# Sequence edits in a minibinder against a Nostoc leucine rich repeat variant

The target was a leucine rich repeat variant from Nostoc sp. CENA543.

Target sequence: MAKLIELAEGRSSQRAWVAIHPSLPTQILSRLAADIDSDVRLNVAINPHTPVDILVKLADDKNSKVRFHTAINPNTPSSLSQQLLSNLANDKDSMIRLHVAKFLETPVDVLVQLAQDEHSEVRRAANNNPNR

Starting binder sequence: SDEDEEDEEDEEIYEDIKEVMKLFFKRNGLEYDEDSDDDSDNDEREEKYFSAMTEMRDYLIEKAGGDPKALIKDLRKQ

Co-folded model of the target and the binder:
């Protein structure tokens, strides 16, 4: 416990790395979910142990990469995940749309939309997705 | 020894996490320096970090059951 607290108050790299620790208490996860460094918040969204109430907050994160990993976190409710993926299919960053198109569990109606994307890489990924 | 068994386990897991992250950084062309707070915030670094973490997430969930130690063991067999 004391070690986890120390790391969560350390350098940005230490905070980012401890954010995926499987035994991280919810209080520490909640603080790291509000971290100024988006790498830290991203890793909280990746952590498969992050509770739903924290994921709901990360669903509104300003960083689209954080929202993407929130959408695909195994603890995120299915309806919220689908809402997030639908919204991210309209993201201005084509890399985000590409990752949505590649994600195997992306809803078919989202993949149909991405098959009409302006970028050929996104269209190709959507058409090659086994769910399509 | 004044050591706390919980703190020792937490530290060992943290070291395992560092090893996992370094492996996926390397796989994605991202140089890692644990001691650097030089956050050269550029699009190429951010893209590589995102790619590395996305790949790691897939392995962590699918192969390791959320356990970094199990992931390291599996990766070292390759």
């Amino acid at each position: 416990m004391a070690k986890l607290i120390e790391l969560a108050e350390g350098r940005s790299s230490q905070r980012a790395w401890v954010a995926i620790h499987p035994s991280l208490p919810t209080q520490i996860l909640s603080r790291l979910a509000a971290d100024i460094d988006s790498d830290v918040r991203l890793n909280v969204a990746i952590n498969p142990h992050t509770p739903v109430d924290i994921l709901v907050k990360l669903a509104d994160d300003k960083n689209s990469k954080v929202r993407f990993h929130t959408a695909i976190n195994p603890n995120t409710p299915s309806s919220l995940s689908q809402q997030l993926l639908s919204n991210l299919a309209n993201d201005k960053d084509s890399m985000i749309r590409l990752h949505v198109a590649k994600f195997l569990e992306t809803p078919v109606d989202v993949l149909v939309q991405l098959a009409q994307d302006e970028h050929s890489e996104v269209r190709r990924a959507a058409n090659n997705n086994p769910n399509r | 020894s004044d050591e706390d068994e919980e703190d020792e386990e937490d530290e060992e897991i943290y070291e395992d996490i560092k090893e996992v992250m370094k492996l996926f950084f390397k796989r994605n062309g991202l140089e890692y320096d644990e001691d650097s707070d030089d956050d050269s915030d550029n699009d190429e670094r951010e893209e590589k970090y995102f790619s590395a973490m996305t790949e790691m997430r897939d392995y962590l969930i699918e192969k390791a059951g959320g356990d970094p130690k199990a992931l390291i063991k599996d990766l070292r067999k390759q």

All structures and binding outcomes here were predicted from models of the complex, not measured.

## 1. M21L/R45P

The first mutant combined M21L and R45P. In the starting design, the first parent, Met21 of helix 1 lay against target Trp17 and Ile20, and Arg45 of helix 2 formed a salt bridge with target Asp39. The pair was predicted to be severely damaging, and no reliable binding arrangement emerged. Proline removes the charge and can disrupt a helix, making it the likelier cause, although leucine may also have fitted poorly.

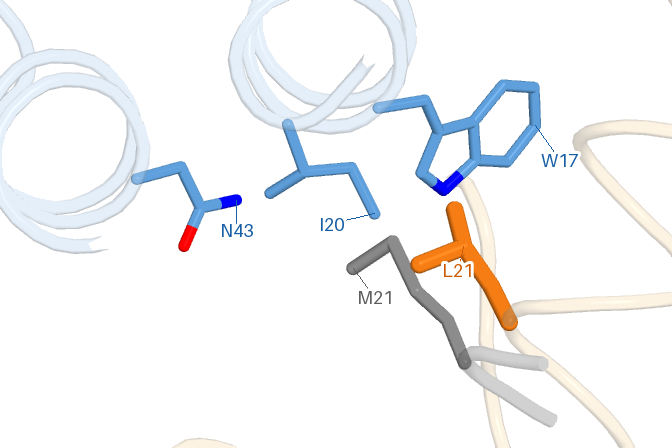
M21L beside target Trp17, Ile20 and Asn43, with the old side chain gray, the new one orange and target residues blue. In every panel, a dashed line is a polar contact in that particular model; only those that persist from model to model count as bonds in the text.

## 2. D38L/Y49F

Binder Asp38, in the loop between helices 1 and 2, had no lasting contact with the target. Tyr49, in helix 2, packed against target Asp39 and Leu42 and hydrogen-bonded to Asn43. D38L/Y49F was predicted to improve binding and became the parent.

Leu38 settled against target Ser12, Ser13, Trp17 and Asp39, with a backbone hydrogen bond to Ser12. Phe49 gave up the Asn43 bond but reached Trp17, while binder Ser36 gained a backbone hydrogen bond to target Ser13. Added nonpolar packing probably anchored the loop, though neither edit could be credited separately.

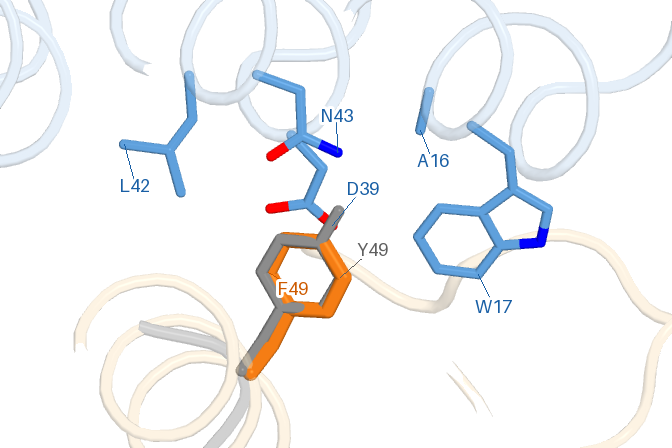
Y49F among target Trp17, Asp39, Leu42 and Asn43.

## 3. Y32I/L38S

Y32I/L38S altered two loop residues: Tyr32, which packed against and hydrogen-bonded to target Trp17, and Leu38, which covered target Ser12, Ser13, Trp17 and Asp39. The modelled interface deteriorated, and the parent was kept.

Ile32 only grazed Trp17, as Ser38 did Ser12 and Asp39, and binder Phe49 lost Trp17. Both replacements were smaller, and a new hydrogen bond from binder Asp37 to target Ser12 apparently could not offset the lost packing.

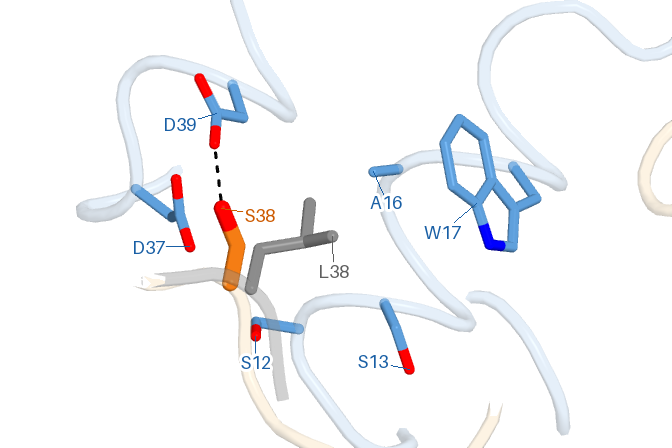
L38S near target Ser12, Ser13, Trp17 and Asp39.

## 4. Y14F/L60M

Tyr14, in helix 1, rested on target Leu7, Trp17 and Val18, whereas Leu60, in helix 2, made no persistent contact. Y14F/L60M was level with the parent by the score and was not retained.

Phe14 kept those partners and added target His21, while Met60 remained unengaged. Binder Tyr32 and Asp33 gained hydrogen bonds to target Ser13, but binder Asp10 lost target Met1, Leu4 and His21. Gains and losses may have cancelled, and the tyrosine hydroxyl seemed dispensable.

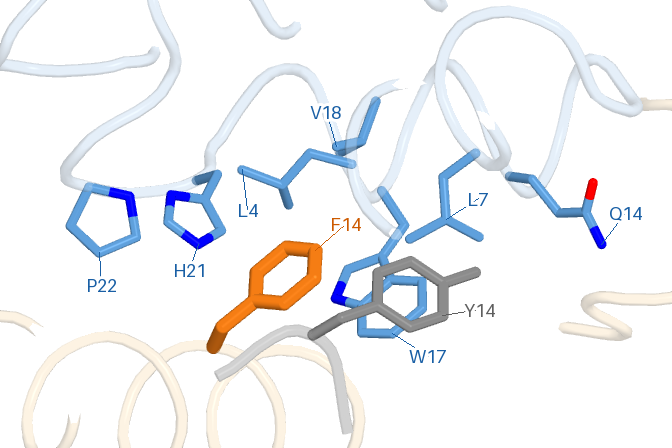
Y14F with target Leu7, Trp17, Val18 and His21.

## 5. E46S/E47D

E46S/E47D shortened neighbouring glutamates in helix 2. Both formed salt bridges with target Lys65, and Glu47 also lay near the like charge of target Asp93. The mutant was superior by the score, so both edits were carried forward.

Ser46 hydrogen-bonded to Lys65. Asp47 kept the salt bridge and packed against target Met95, though it remained close to Asp93. One carboxylate and a neutral partner may have satisfied the lysine with less crowding of negative charge, but the edits were not tested apart.

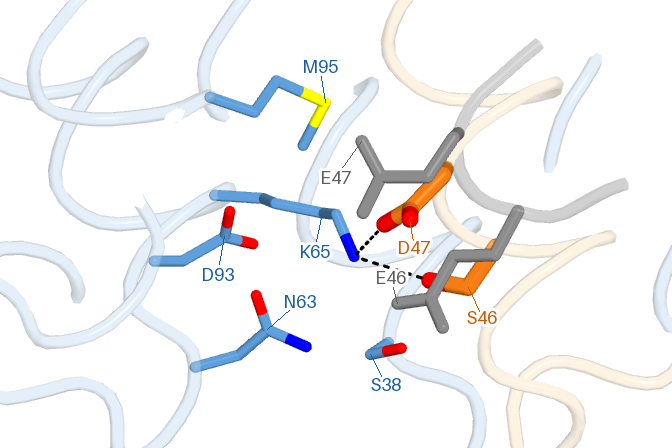
E46S and E47D near target Lys65, Asp93 and Met95.

## 6. Y14H/T54I

Y14H replaced the tyrosine lying on target Leu7, Trp17 and Val18, and T54I replaced a helix 2 threonine that touched and hydrogen-bonded to target His69. Together they were predicted to impair binding greatly, and the parent stood.

The complex could not be modelled with confidence. Histidine is rather polar for that hydrophobic patch, and isoleucine has no hydroxyl to offer His69, so either edit could have been responsible.

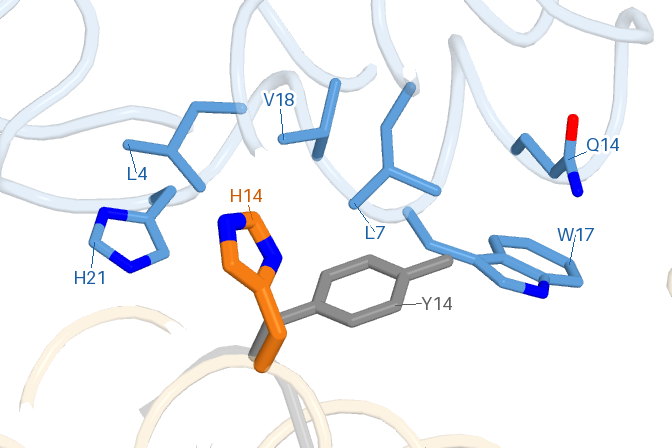
Y14H, laid onto the parent's pose, near target Leu7, Trp17 and Val18.

## 7. D37E

In the binder loop, Asp37 formed a salt bridge with target Arg11 and a hydrogen bond to the backbone of Ser12. Lengthening it through D37E was predicted to be tolerated, without enough benefit to displace the parent.

Glu37 packed against Arg11 and hydrogen-bonded to both the backbone and side chain of Ser12, while binder Asp35 now paired with Arg11. The charge interaction appeared simply to have shifted along the loop.

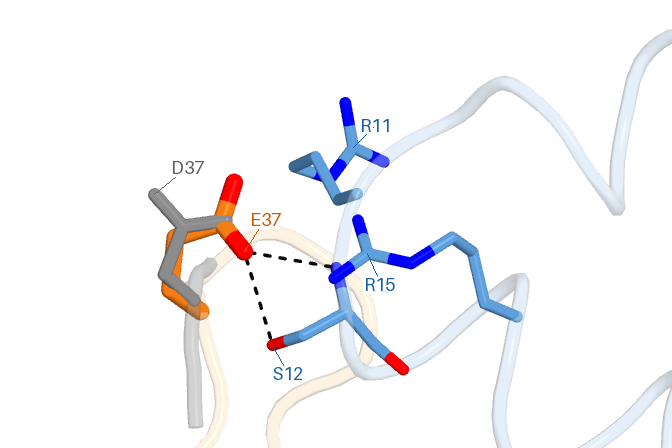
D37E beside target Arg11 and Ser12.

## 8. S51L

S51L enlarged a helix 2 serine that only brushed target Met95. The modelled interface was of about equal quality, and the edit was set aside. Leu51 did pack against Met95, but a contact at the margin of the site probably buried too little surface to matter.

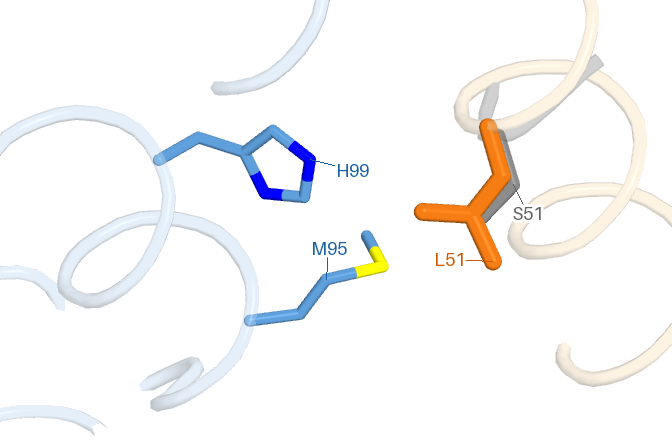
S51L next to target Met95 and His99.

## 9. D33S

D33S removed a charge from a loop residue with no regular partner on the target. The edit was predicted to be neutral and was not adopted. Ser33 likewise made no stable contact, consistent with a side chain exposed to solvent.

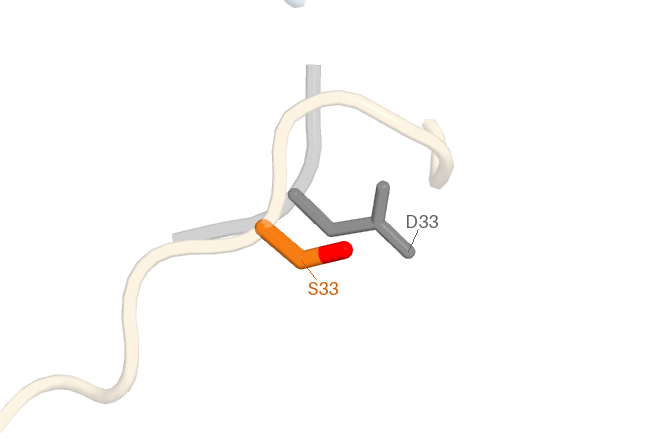
D33S, with no target residue near enough to be drawn.

## 10. I17N/F50A

Ile17, in helix 1, contacted target Ile20 and His21. Phe50, in helix 2, occupied a pocket lined by target Leu42, Lys65, Phe68, His69, Met95, Ile96 and His99. I17N/F50A was far inferior to the parent by the score and was discarded.

No dependable placement of the binder was found. Alanine would leave the pocket largely empty, and asparagine would put a polar amide against nonpolar surface. Both plausibly contributed.

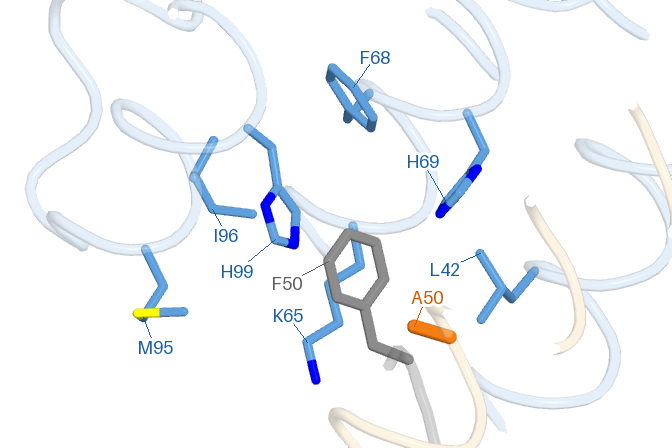
F50A amid target Leu42, Phe68, His69, Met95 and Ile96.

## 11. D7P/F50Y

D7P changed a helix 1 aspartate that hydrogen-bonded to the backbone of target Met1, while F50Y added a hydroxyl to the ring enclosed by target Leu42, Phe68 and their neighbours. This combination was predicted to be highly damaging, leaving the parent in place.

The binder's position on the target became uncertain. The pocket may lack room or a partner for a hydroxyl, but proline could equally have distorted the helix and cost the Met1 bond.

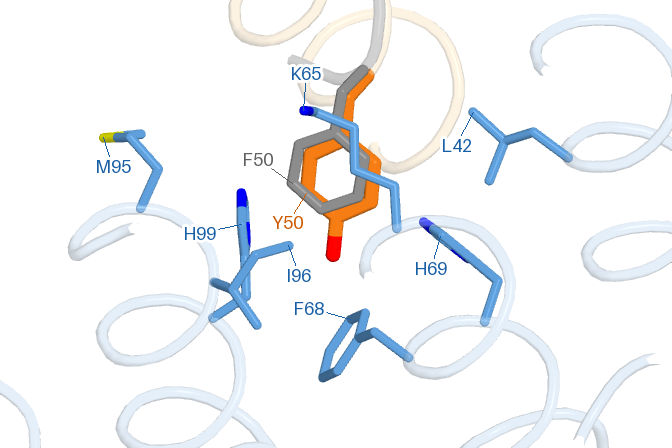
F50Y surrounded by target Leu42, Phe68, His69, Met95 and Ile96.

## 12. D33V/I72V

Neither binder Asp33, in the loop, nor binder Ile72, in helix 3, touched the target consistently. With D33V/I72V the modelled interface deteriorated sharply, and the mutant was dropped.

No trustworthy complex was obtained, which the contacts did not explain. Since position 33 had accepted serine, its charge seemed unnecessary. A branched valine might have constrained the loop, or the shorter residue at 72 might have loosened the binder's core.

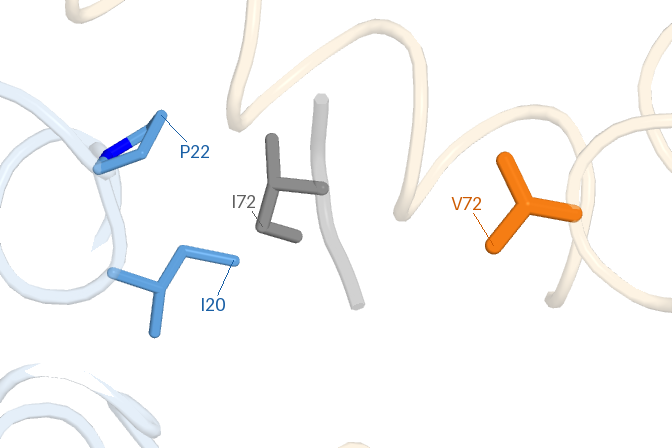
I72V, laid onto the parent's pose, near target Ile20 and Pro22.

## 13. L38Q/F49R

L38Q/F49R put polar side chains in place of Leu38, which lay on target Ser12, Ser13, Trp17 and Asp39, and Phe49, which lay on target Trp17, Asp39 and Leu42. The edits were predicted to impair binding and were not kept.

Gln38 made only glancing contact with target Ser12 and Asp37. Arg49 scarcely reached target Asp39, despite their opposite charges. Binder Asp35 and Asp37 lost hydrogen bonds to the target, and Met21 lost target Ile20, although Asp7 and Tyr14 gained contacts. As in mutant 3, this region seemed to need hydrophobic bulk.

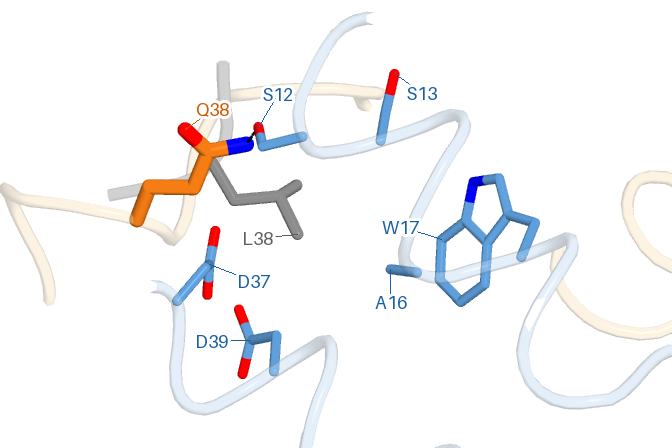
L38Q near target Ser12, Ser13, Trp17 and Asp37.

## 14. Y14L

Y14L alone exchanged the aromatic ring on target Leu7, Trp17 and Val18 for an aliphatic side chain. It was predicted to be advantageous, and this mutant became the parent.

Leu14 retained those contacts, added target Leu4 and His21, and made a backbone hydrogen bond to Trp17. Binder Phe25 and Tyr32 left Trp17, while Tyr32 and Asp33 hydrogen-bonded to target Ser13. Phenylalanine had been accompanied by similar loop bonds without a net gain, so the benefit probably came from compact leucine letting helix 1 sit more closely.

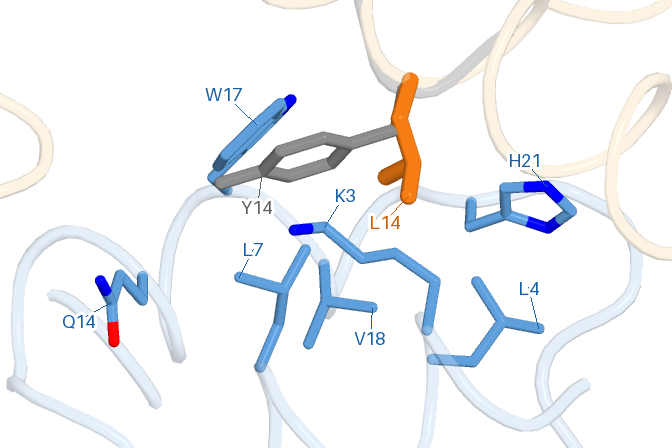
Y14L among target Leu4, Leu7, Trp17, Val18 and His21.

## 15. Y32E

Loop residue Tyr32 now packed against target Ser13 and hydrogen-bonded to its backbone. Y32E was markedly inferior by the score, and tyrosine was retained.

Glu32 found no lasting partner. Binder Asp37 also lost its hydrogen bonds to target Ser12, and binder Ile17 lost target Trp17. The ring probably braced the loop, a role poorly served by another carboxylate in an already acidic segment. The weak contact of isoleucine in mutant 3 fitted this reading.

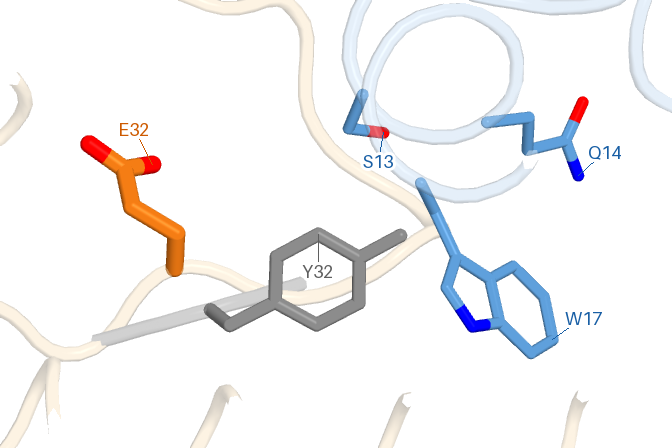
Y32E near target Ser13, Gln14 and Trp17.

## 16. D37E/K77A

Binder Asp37 packed against target Arg11, formed a salt bridge with it and hydrogen-bonded to Ser12. Lys77, in helix 3, had no sustained target contact. D37E/K77A was predicted to leave binding essentially unchanged, and the parent was kept.

Glu37 reproduced the aspartate's interactions, and Ala77 remained unengaged. As in mutant 7, either acidic side chain appeared adequate.

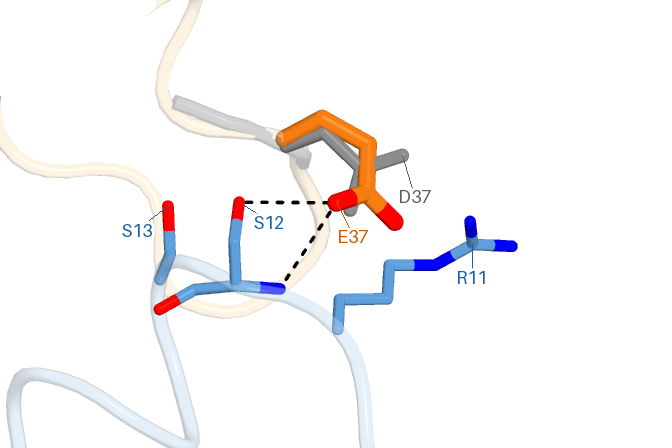
D37E with target Arg11, Ser12 and Ser13.

## What the predictions favor

The best design was mutant 14, carrying Y14L/D38L/E46S/E47D/Y49F. It was far superior to the starting design by the score, and its interface was modelled with confidence.

Final binder sequence: SDEDEEDEEDEEILEDIKEVMKLFFKRNGLEYDEDSDLDSDNDERSDKFFSAMTEMRDYLIEKAGGDPKALIKDLRKQ

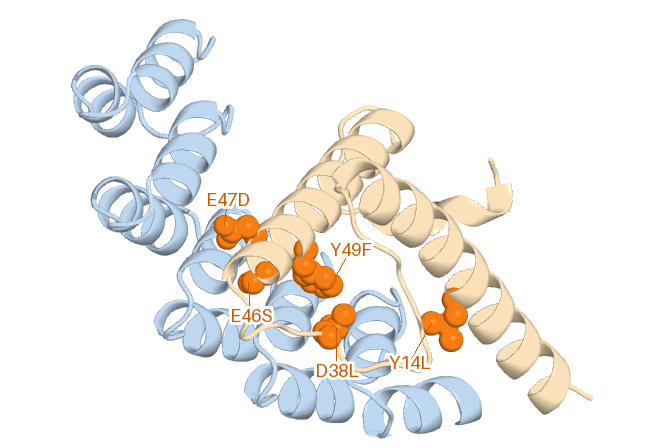
The final complex, with the target pale blue, the binder pale orange and side chains differing from the start as orange spheres.

On helix 1, the predictions favored leucine at position 14 against target Leu4, Leu7, Trp17, Val18 and His21, with nonpolar Ile17 and Met21 covering target Trp17 and Ile20. In the loop, they favored tyrosine at 32 beside target Ser13, either acidic residue at 37 facing Arg11 and Ser12, and leucine at 38 for packing.

On helix 2, the preferred arrangement placed Ser46 and Asp47 at target Lys65, Phe49 on Asp39 and Leu42, Phe50 in the pocket around Phe68, and the Thr54 hydroxyl at His69. These assignments rested on paired edits and modelled contacts, so individual contributions remained uncertain. The binder's Met53 and Arg57 also contacted the target but were never varied.

The clearest edit to avoid was Y32E. Paired edits also argued against helical prolines, shrinking or hydroxylating Phe50, and small or polar replacements at the hydrophobic contacts. Extra packing at position 51 brought no predicted gain, and D33V/I72V showed that even residues without steady target contacts could not be assumed free to change.